User: What surface of Mucilaginibacter cytochrome b5 does this nanobody cover?

Target: MTLPVYTRSQLALRNGQDKPQIWVAYRGNIYDVGKSRLWRDGKHYEHWAGQDLTEELADAPHADDVFKRFDIVGILG

Starting nanobody: QVQLQESGGGLVQAGGSLRLSCATSTHIRSLAEVAWFRQAPGKEREFVAVLYVIFSDTDYANSVKNRFTISRDNAKNTVYLQMNSLKPEDTAVYYCAATKAWPVDVRDSEFDNWGQGTQVTVSS

Backbone model:
Amino acid sequence: MTLPVYTRSQLALRNGQDKPQIWVAYRGNIYDVGKSRLWRDGKHYEHWAGQDLTEELADAPHADDVFKRFDIVGILG
Amino acid sequence: QVQLQESGGGLVQAGGSLRLSCATSTHIRSLAEVAWFRQAPGKEREFVAVLYVIFSDTDYANSVKNRFTISRDNAKNTVYLQMNSLKPEDTAVYYCAATKAWPVDVRDSEFDNWGQGTQVTVSS
Repeated sequence: MTLPVYTRSQLALRNGQDKPQIWVAYRGNIYDVGKSRLWRDGKHYEHWAGQDLTEELADAPHADDVFKRFDIVGILG
Repeated sequence: QVQLQESGGGLVQAGGSLRLSCATSTHIRSLAEVAWFRQAPGKEREFVAVLYVIFSDTDYANSVKNRFTISRDNAKNTVYLQMNSLKPEDTAVYYCAATKAWPVDVRDSEFDNWGQGTQVTVSS
């Protein structure tokens, strides 16, 4: 199974506004967070939807666990 | 495993205030979300308030908006629930809950770690 590669520009469109998908990237993987109420409602996380969160989460211990409930849909190229 | 310990509950007259504390065994920044739930006798446990740790954001159940405030003190590894304008309907056991993963919803099934609870009783 080969995951698609997306550019940062393609990722940025998946913010729930430009396109209906809500994706975020972390350490090279793109995660579909659209089933999360927090991200679907477009509150504070709308600033981060369609973004690479690797640096924002660098100081969070166990940051790998943050995405364990979400599917990987691609690789950030 | 994150250990959580609630304190600050008690008996208070309607219209009064209480501040609940939830001491965590780990740094707050190592958590994704910390929330308060409550359960009145004979009722299902219900969501009260949540702190989204990384983004320093909060959300509340409609029944407590503008009366309750969730906050934190990172130096003390403690999350607070300030409860103002208390009503008899707020009587319940209050639970602190935490998770290291972003939950899909603010339902109690989405949280991995729970305290033992602290009783709040609001008399009329």

Model: It covers loops and short helices where hydrophobic L38, W39, V66 and F67 lie among basic R37, K43, K68 and R69, mainly using CDR2 and CDR3. Numbering is sequential along each chain, not an antibody scheme. Every structure and outcome here is computed, with no lab measurement behind it.

User: In the binder's CDR2, Y52 hydrogen-bonds to target R37 and packs on L38, while I54 touches L57. Does Y52->V/I54->R make it less effective at binding?

Model: Yes, it is predicted to be less effective, with no reliable pose. Valine may be too short, or arginine ill-suited to a leucine neighbour.

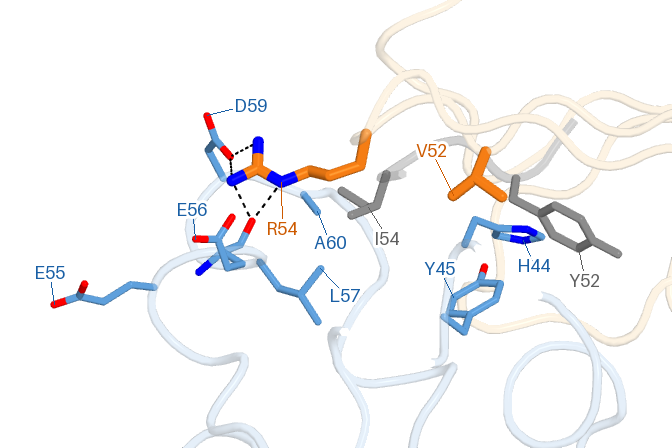
Y52->V/I54->R near target H44, E56 and L57, with old side chains gray, new ones orange and target residues blue. Here and below, any dashes link polar atoms that lie close in one sampled model; a bond that most other predictions lack is treated as absent in the text.

User: A101 in CDR3 rests on target V66 and K68. Does A101->L tighten or loosen the modelled complex?

Model: It loosens it, leaving the placement uncertain. There is probably little room beyond a methyl group.

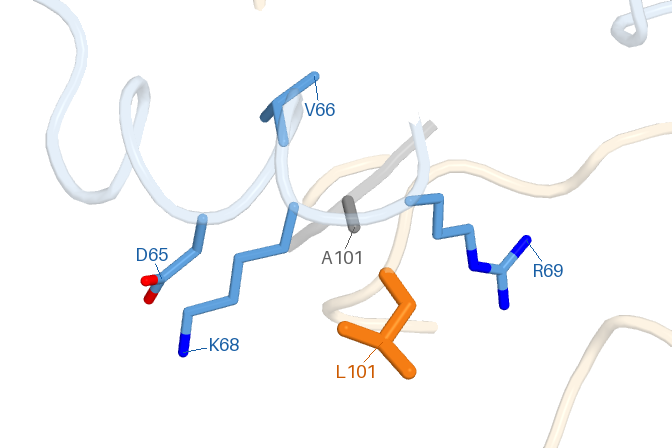
A101->L beside target V66, K68 and R69.

User: Binder S30 touches target P61, K100 hydrogen-bonds to H62, and E110 pairs with R69. Is S30->D/K100->Y/E110->M predicted to be the better binder?

Model: No, predicted worse, without a settled pose. Losing the E110 salt bridge is one plausible cause among these swaps.

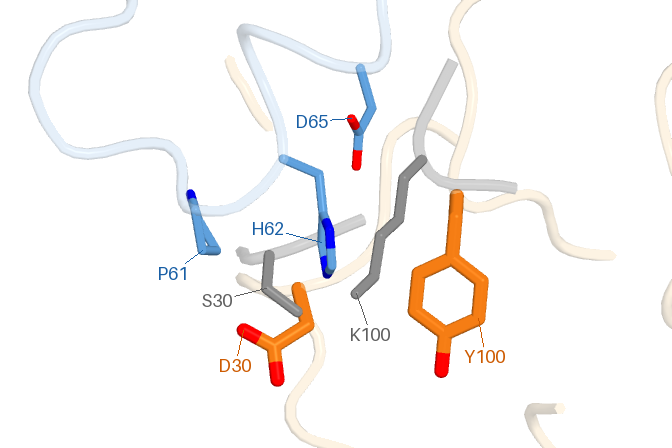
S30->D and K100->Y near target P61, H62 and D65.

User: Binder F55 packs on target Y45 and W48, and the P103 backbone hydrogen-bonds to S36. Does F55->L/P103->D weaken predicted binding?

Model: Yes, it does. No dependable pose emerges to show which swap is responsible.

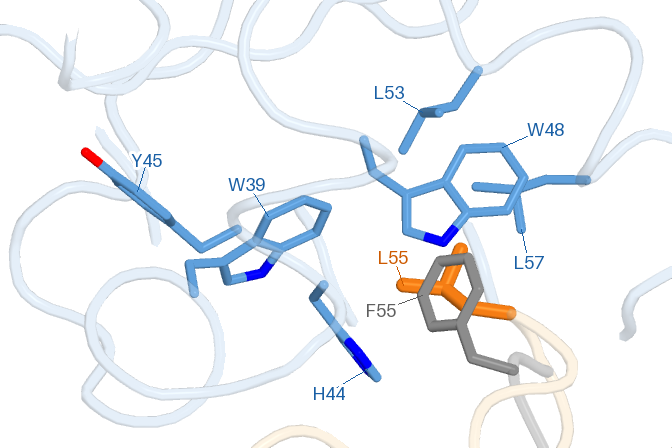
F55->L among target W39, Y45 and W48.

User: With those same starting contacts, does F55->L/K100->Y/P103->A tighten or loosen the modelled complex?

Model: It tightens it, and this mutant becomes the running best. L55 packs on target W39 and W48, Y100 lies against H62, and A103 makes only glancing contact. The backbone at binder 101 and 102 gains hydrogen bonds to R69, though D112 loses its K68 salt bridge. Removing proline may let CDR3 settle differently, but no swap is isolated. The earlier setbacks with L55 and Y100 probably owe more to their companion swaps.

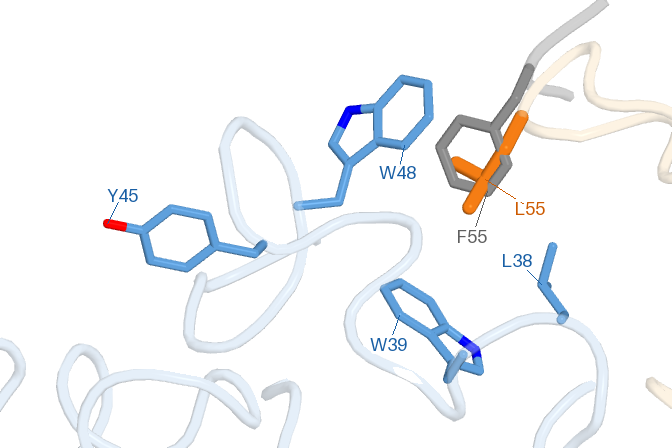
F55->L beside target L38, W39 and W48.

User: Binder R29 grazes target D59 and P61, while D105 forms salt bridges with R37 and R40. Is R29->V/D105->Y predicted to beat the running best?

Model: No, predicted far worse, with no trustworthy pose. Removing an acid from between arginines is the likelier culprit.

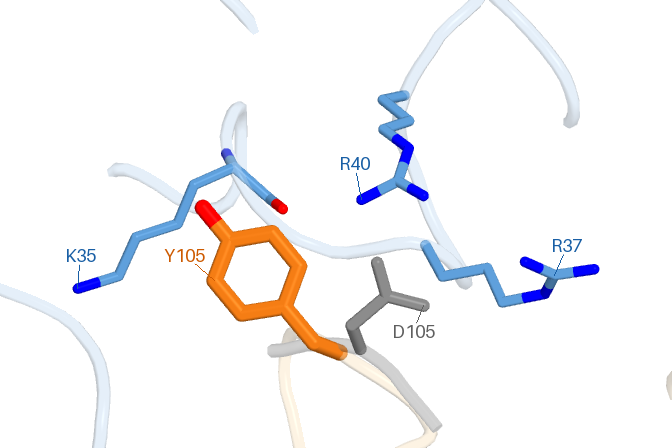
D105->Y overlaid on the earlier pose, near target K35, R37 and R40.

User: Besides R29, take binder D59, paired with target R37 and K43, and A101, against V66 and K68. Is R29->F/D59->Q/A101->Q less effective?

Model: Yes, less effective in the prediction, and its position is unresolved. Glutamine cannot supply D59's charge and may crowd position 101.

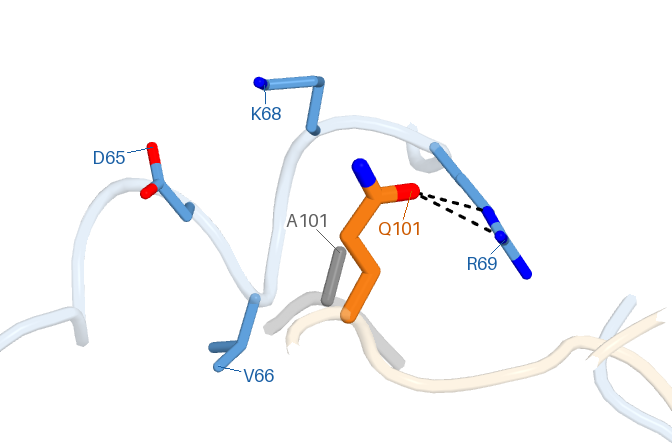
A101->Q beside target V66, K68 and R69.

User: Binder T99 just brushes target R69, and A103 skims S36, R69 and F70. Does T99->L/A103->S tighten or loosen the modelled complex?

Model: It loosens it greatly, and no clear pose remains. Such light contacts don't explain this; CDR3's shape may be disturbed.

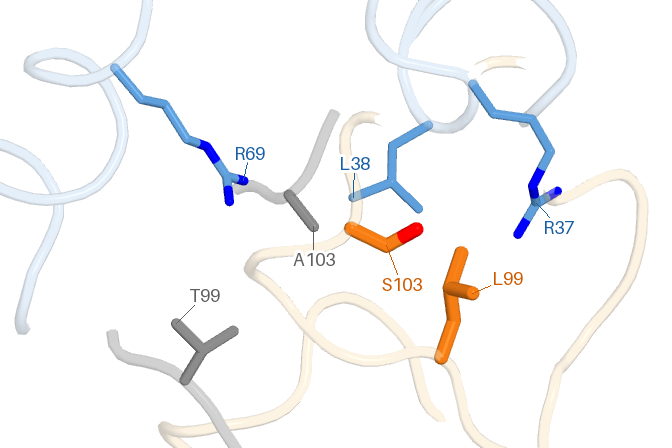
T99->L/A103->S near target R37, L38 and R69.

User: Binder R29 is peripheral, L55 sits on target W39 and W48, and D57 hydrogen-bonds to H44. Is R29->K/L55->R/D57->S predicted to be better?

Model: No, predicted far worse, and the model cannot place it confidently. Charge may suit the tryptophan patch poorly, and serine may miss H44.

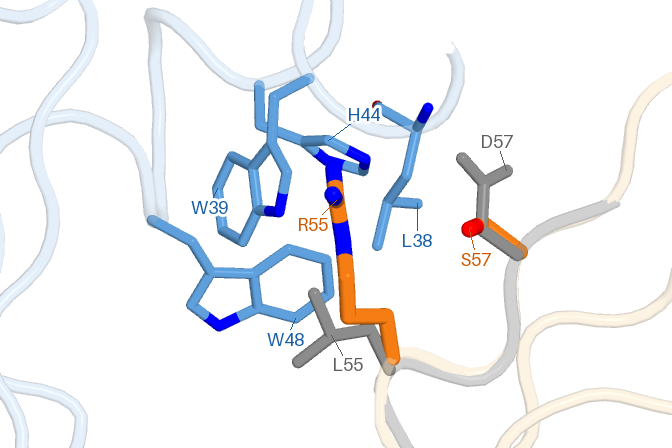
L55->R and D57->S overlaid on the earlier pose, near target W39, H44 and W48.

User: Binder I54 packs on target L57, A60 and V66, while D112 hardly reaches K68. Does I54->Y/D112->L reduce predicted binding?

Model: Yes, sharply, with no firm pose. Tyrosine may overfill the space around I54, though losing an acid near K68 could also matter.

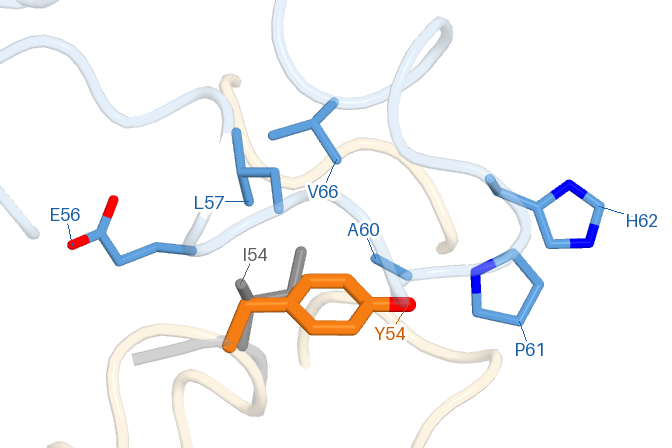
I54->Y overlaid on the earlier pose, near target L57, A60 and V66.

User: Binder L55 meets the target's tryptophans, and D59 its R37 and K43. Does L55->K/D59->W tighten or loosen the modelled complex?

Model: It loosens it greatly, leaving no convincing arrangement. Again a positive charge at 55 accompanies a lost acid, so either could be responsible.

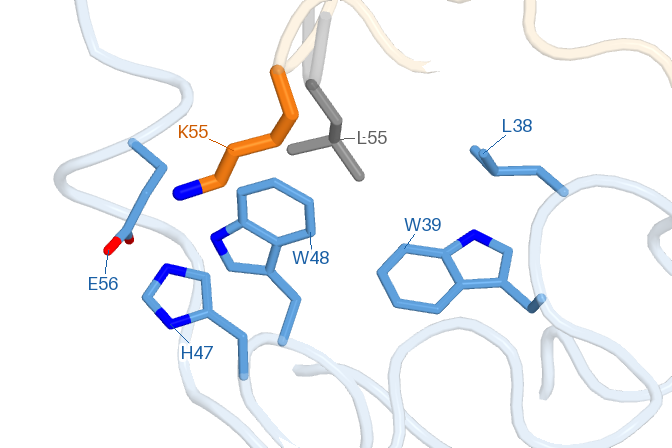
L55->K overlaid on the earlier pose, near target L38, W39 and W48.

User: Binder A101 touches target V66 and K68, and its backbone bonds to R69. Is A101->K predicted to be the better binder?

Model: No, predicted far worse, without a reliable pose. As with leucine and glutamine, size is the likely problem, perhaps compounded by repulsion from K68 and R69.

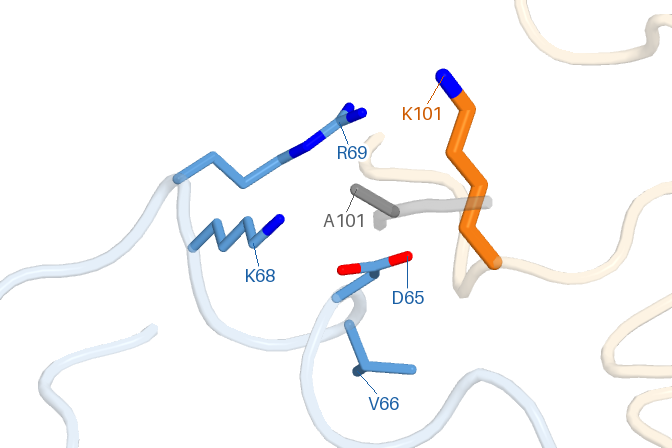
A101->K beside target V66, K68 and R69.

User: Binder W102 nestles among target L38, W39, V66, F67 and F70, with backbone bonds to V66 and R69. Does W102->F make it less effective?

Model: No, it is predicted to be far more effective, becoming the running best. F102 keeps those backbone bonds and trades F70 for L57. Binder I54, L55 and Y100 gain packing on E56, L38 and P61 respectively, while the S30 contact with P61 and the D59 bridge to K43 drop away. The smaller ring probably fits this hydrophobic pocket better, letting neighbours close in.

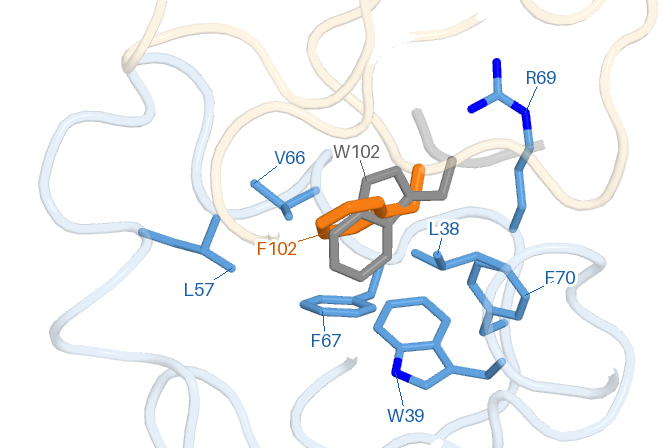
W102->F among target L38, W39, L57, V66 and F67.

User: In CDR1, S30 now only grazes target D59, A60 and P61, and A32 has no steady partner. Does S30->N/A32->I tighten or loosen the modelled complex?

Model: It tightens it, making this the running best. N30 packs on P61 and I32 on V66. Target R37 gains a hydrogen bond with the binder's Y60 backbone but loses contact with V106. Longer, uncharged side chains plausibly fill gaps here, though their contributions cannot be separated.

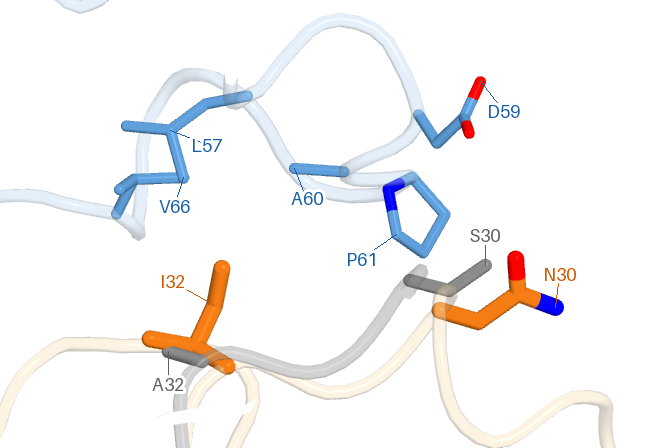
S30->N/A32->I near target A60, P61 and V66.

User: Binder F102 fills the pocket of target L38, W39, L57, V66 and F67. Is F102->S predicted to be better?

Model: No, predicted far worse, with no well-defined pose. Small, polar serine presumably leaves the pocket empty.

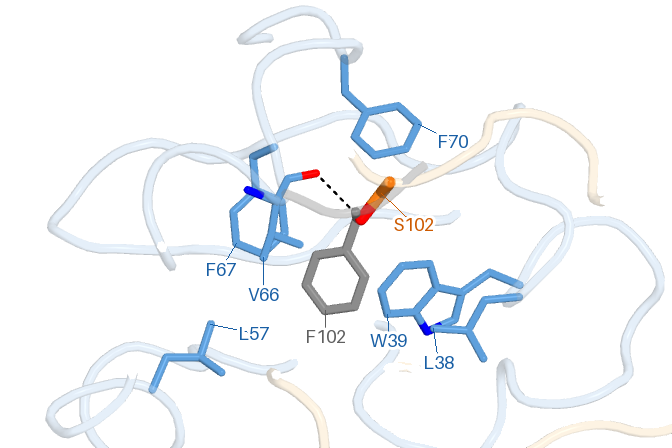
F102->S among target L38, W39, V66 and F67.

User: Binder Y52 touches target L38, D57 bonds to H44, and F102 occupies that pocket. Does Y52->F/D57->E/F102->M weaken predicted binding?

Model: Yes, greatly. F52 still touches L38, while E57 trades the H44 hydrogen bond for one to W48. M102 keeps the backbone bonds and reaches V33 and F70, but leaves L38 and L57. Salt bridges from binder R29 to target D59 and binder D105 to R37 disappear. Flexible methionine may brace the pocket less well than a ring, but the other swaps could share the blame.

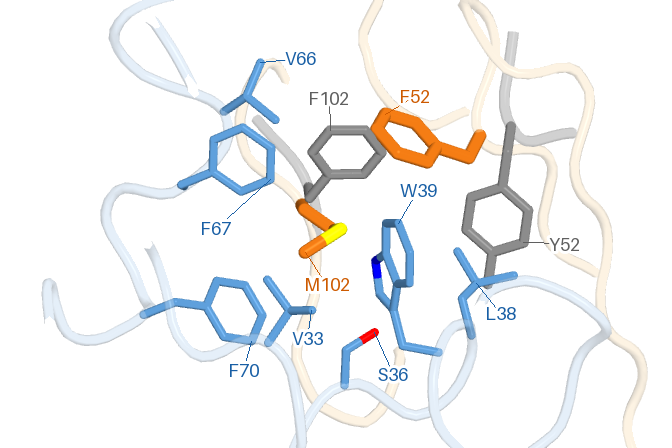
Y52->F and F102->M near target L38, W39, V66 and F67.

User: Which design is best overall, and what does this target want?

Model: The best carries S30->N/A32->I/F55->L/K100->Y/W102->F/P103->A. It has a confidently modelled interface and is predicted to bind far better than the start.

Final nanobody: QVQLQESGGGLVQAGGSLRLSCATSTHIRNLIEVAWFRQAPGKEREFVAVLYVILSDTDYANSVKNRFTISRDNAKNTVYLQMNSLKPEDTAVYYCAATYAFAVDVRDSEFDNWGQGTQVTVSS

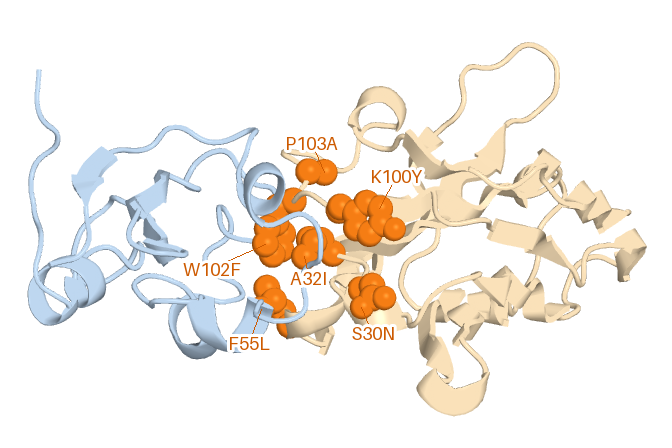
The final complex, with the target pale blue, the binder pale orange and changed side chains as orange spheres.

The predictions most clearly favor phenylalanine at binder 102, in the target's hydrophobic pocket, and a small alanine at 101, with backbone bonds from this stretch to V66 and R69. With less certainty, because they come from combined swaps, they favor aliphatic side chains at 32, 54 and 55, asparagine at 30 and tyrosine at 100 by P61, and alanine at 103. They also favor keeping Y52 on L38 and the binder's acids: D57 at H44, D59 and D105 around R37, and E110 at R69.

They argue against enlarging 101 or putting a small polar residue at 102 and, more tentatively, against positive charge at 54 or 55 and removing the acids that face the target's basic rim.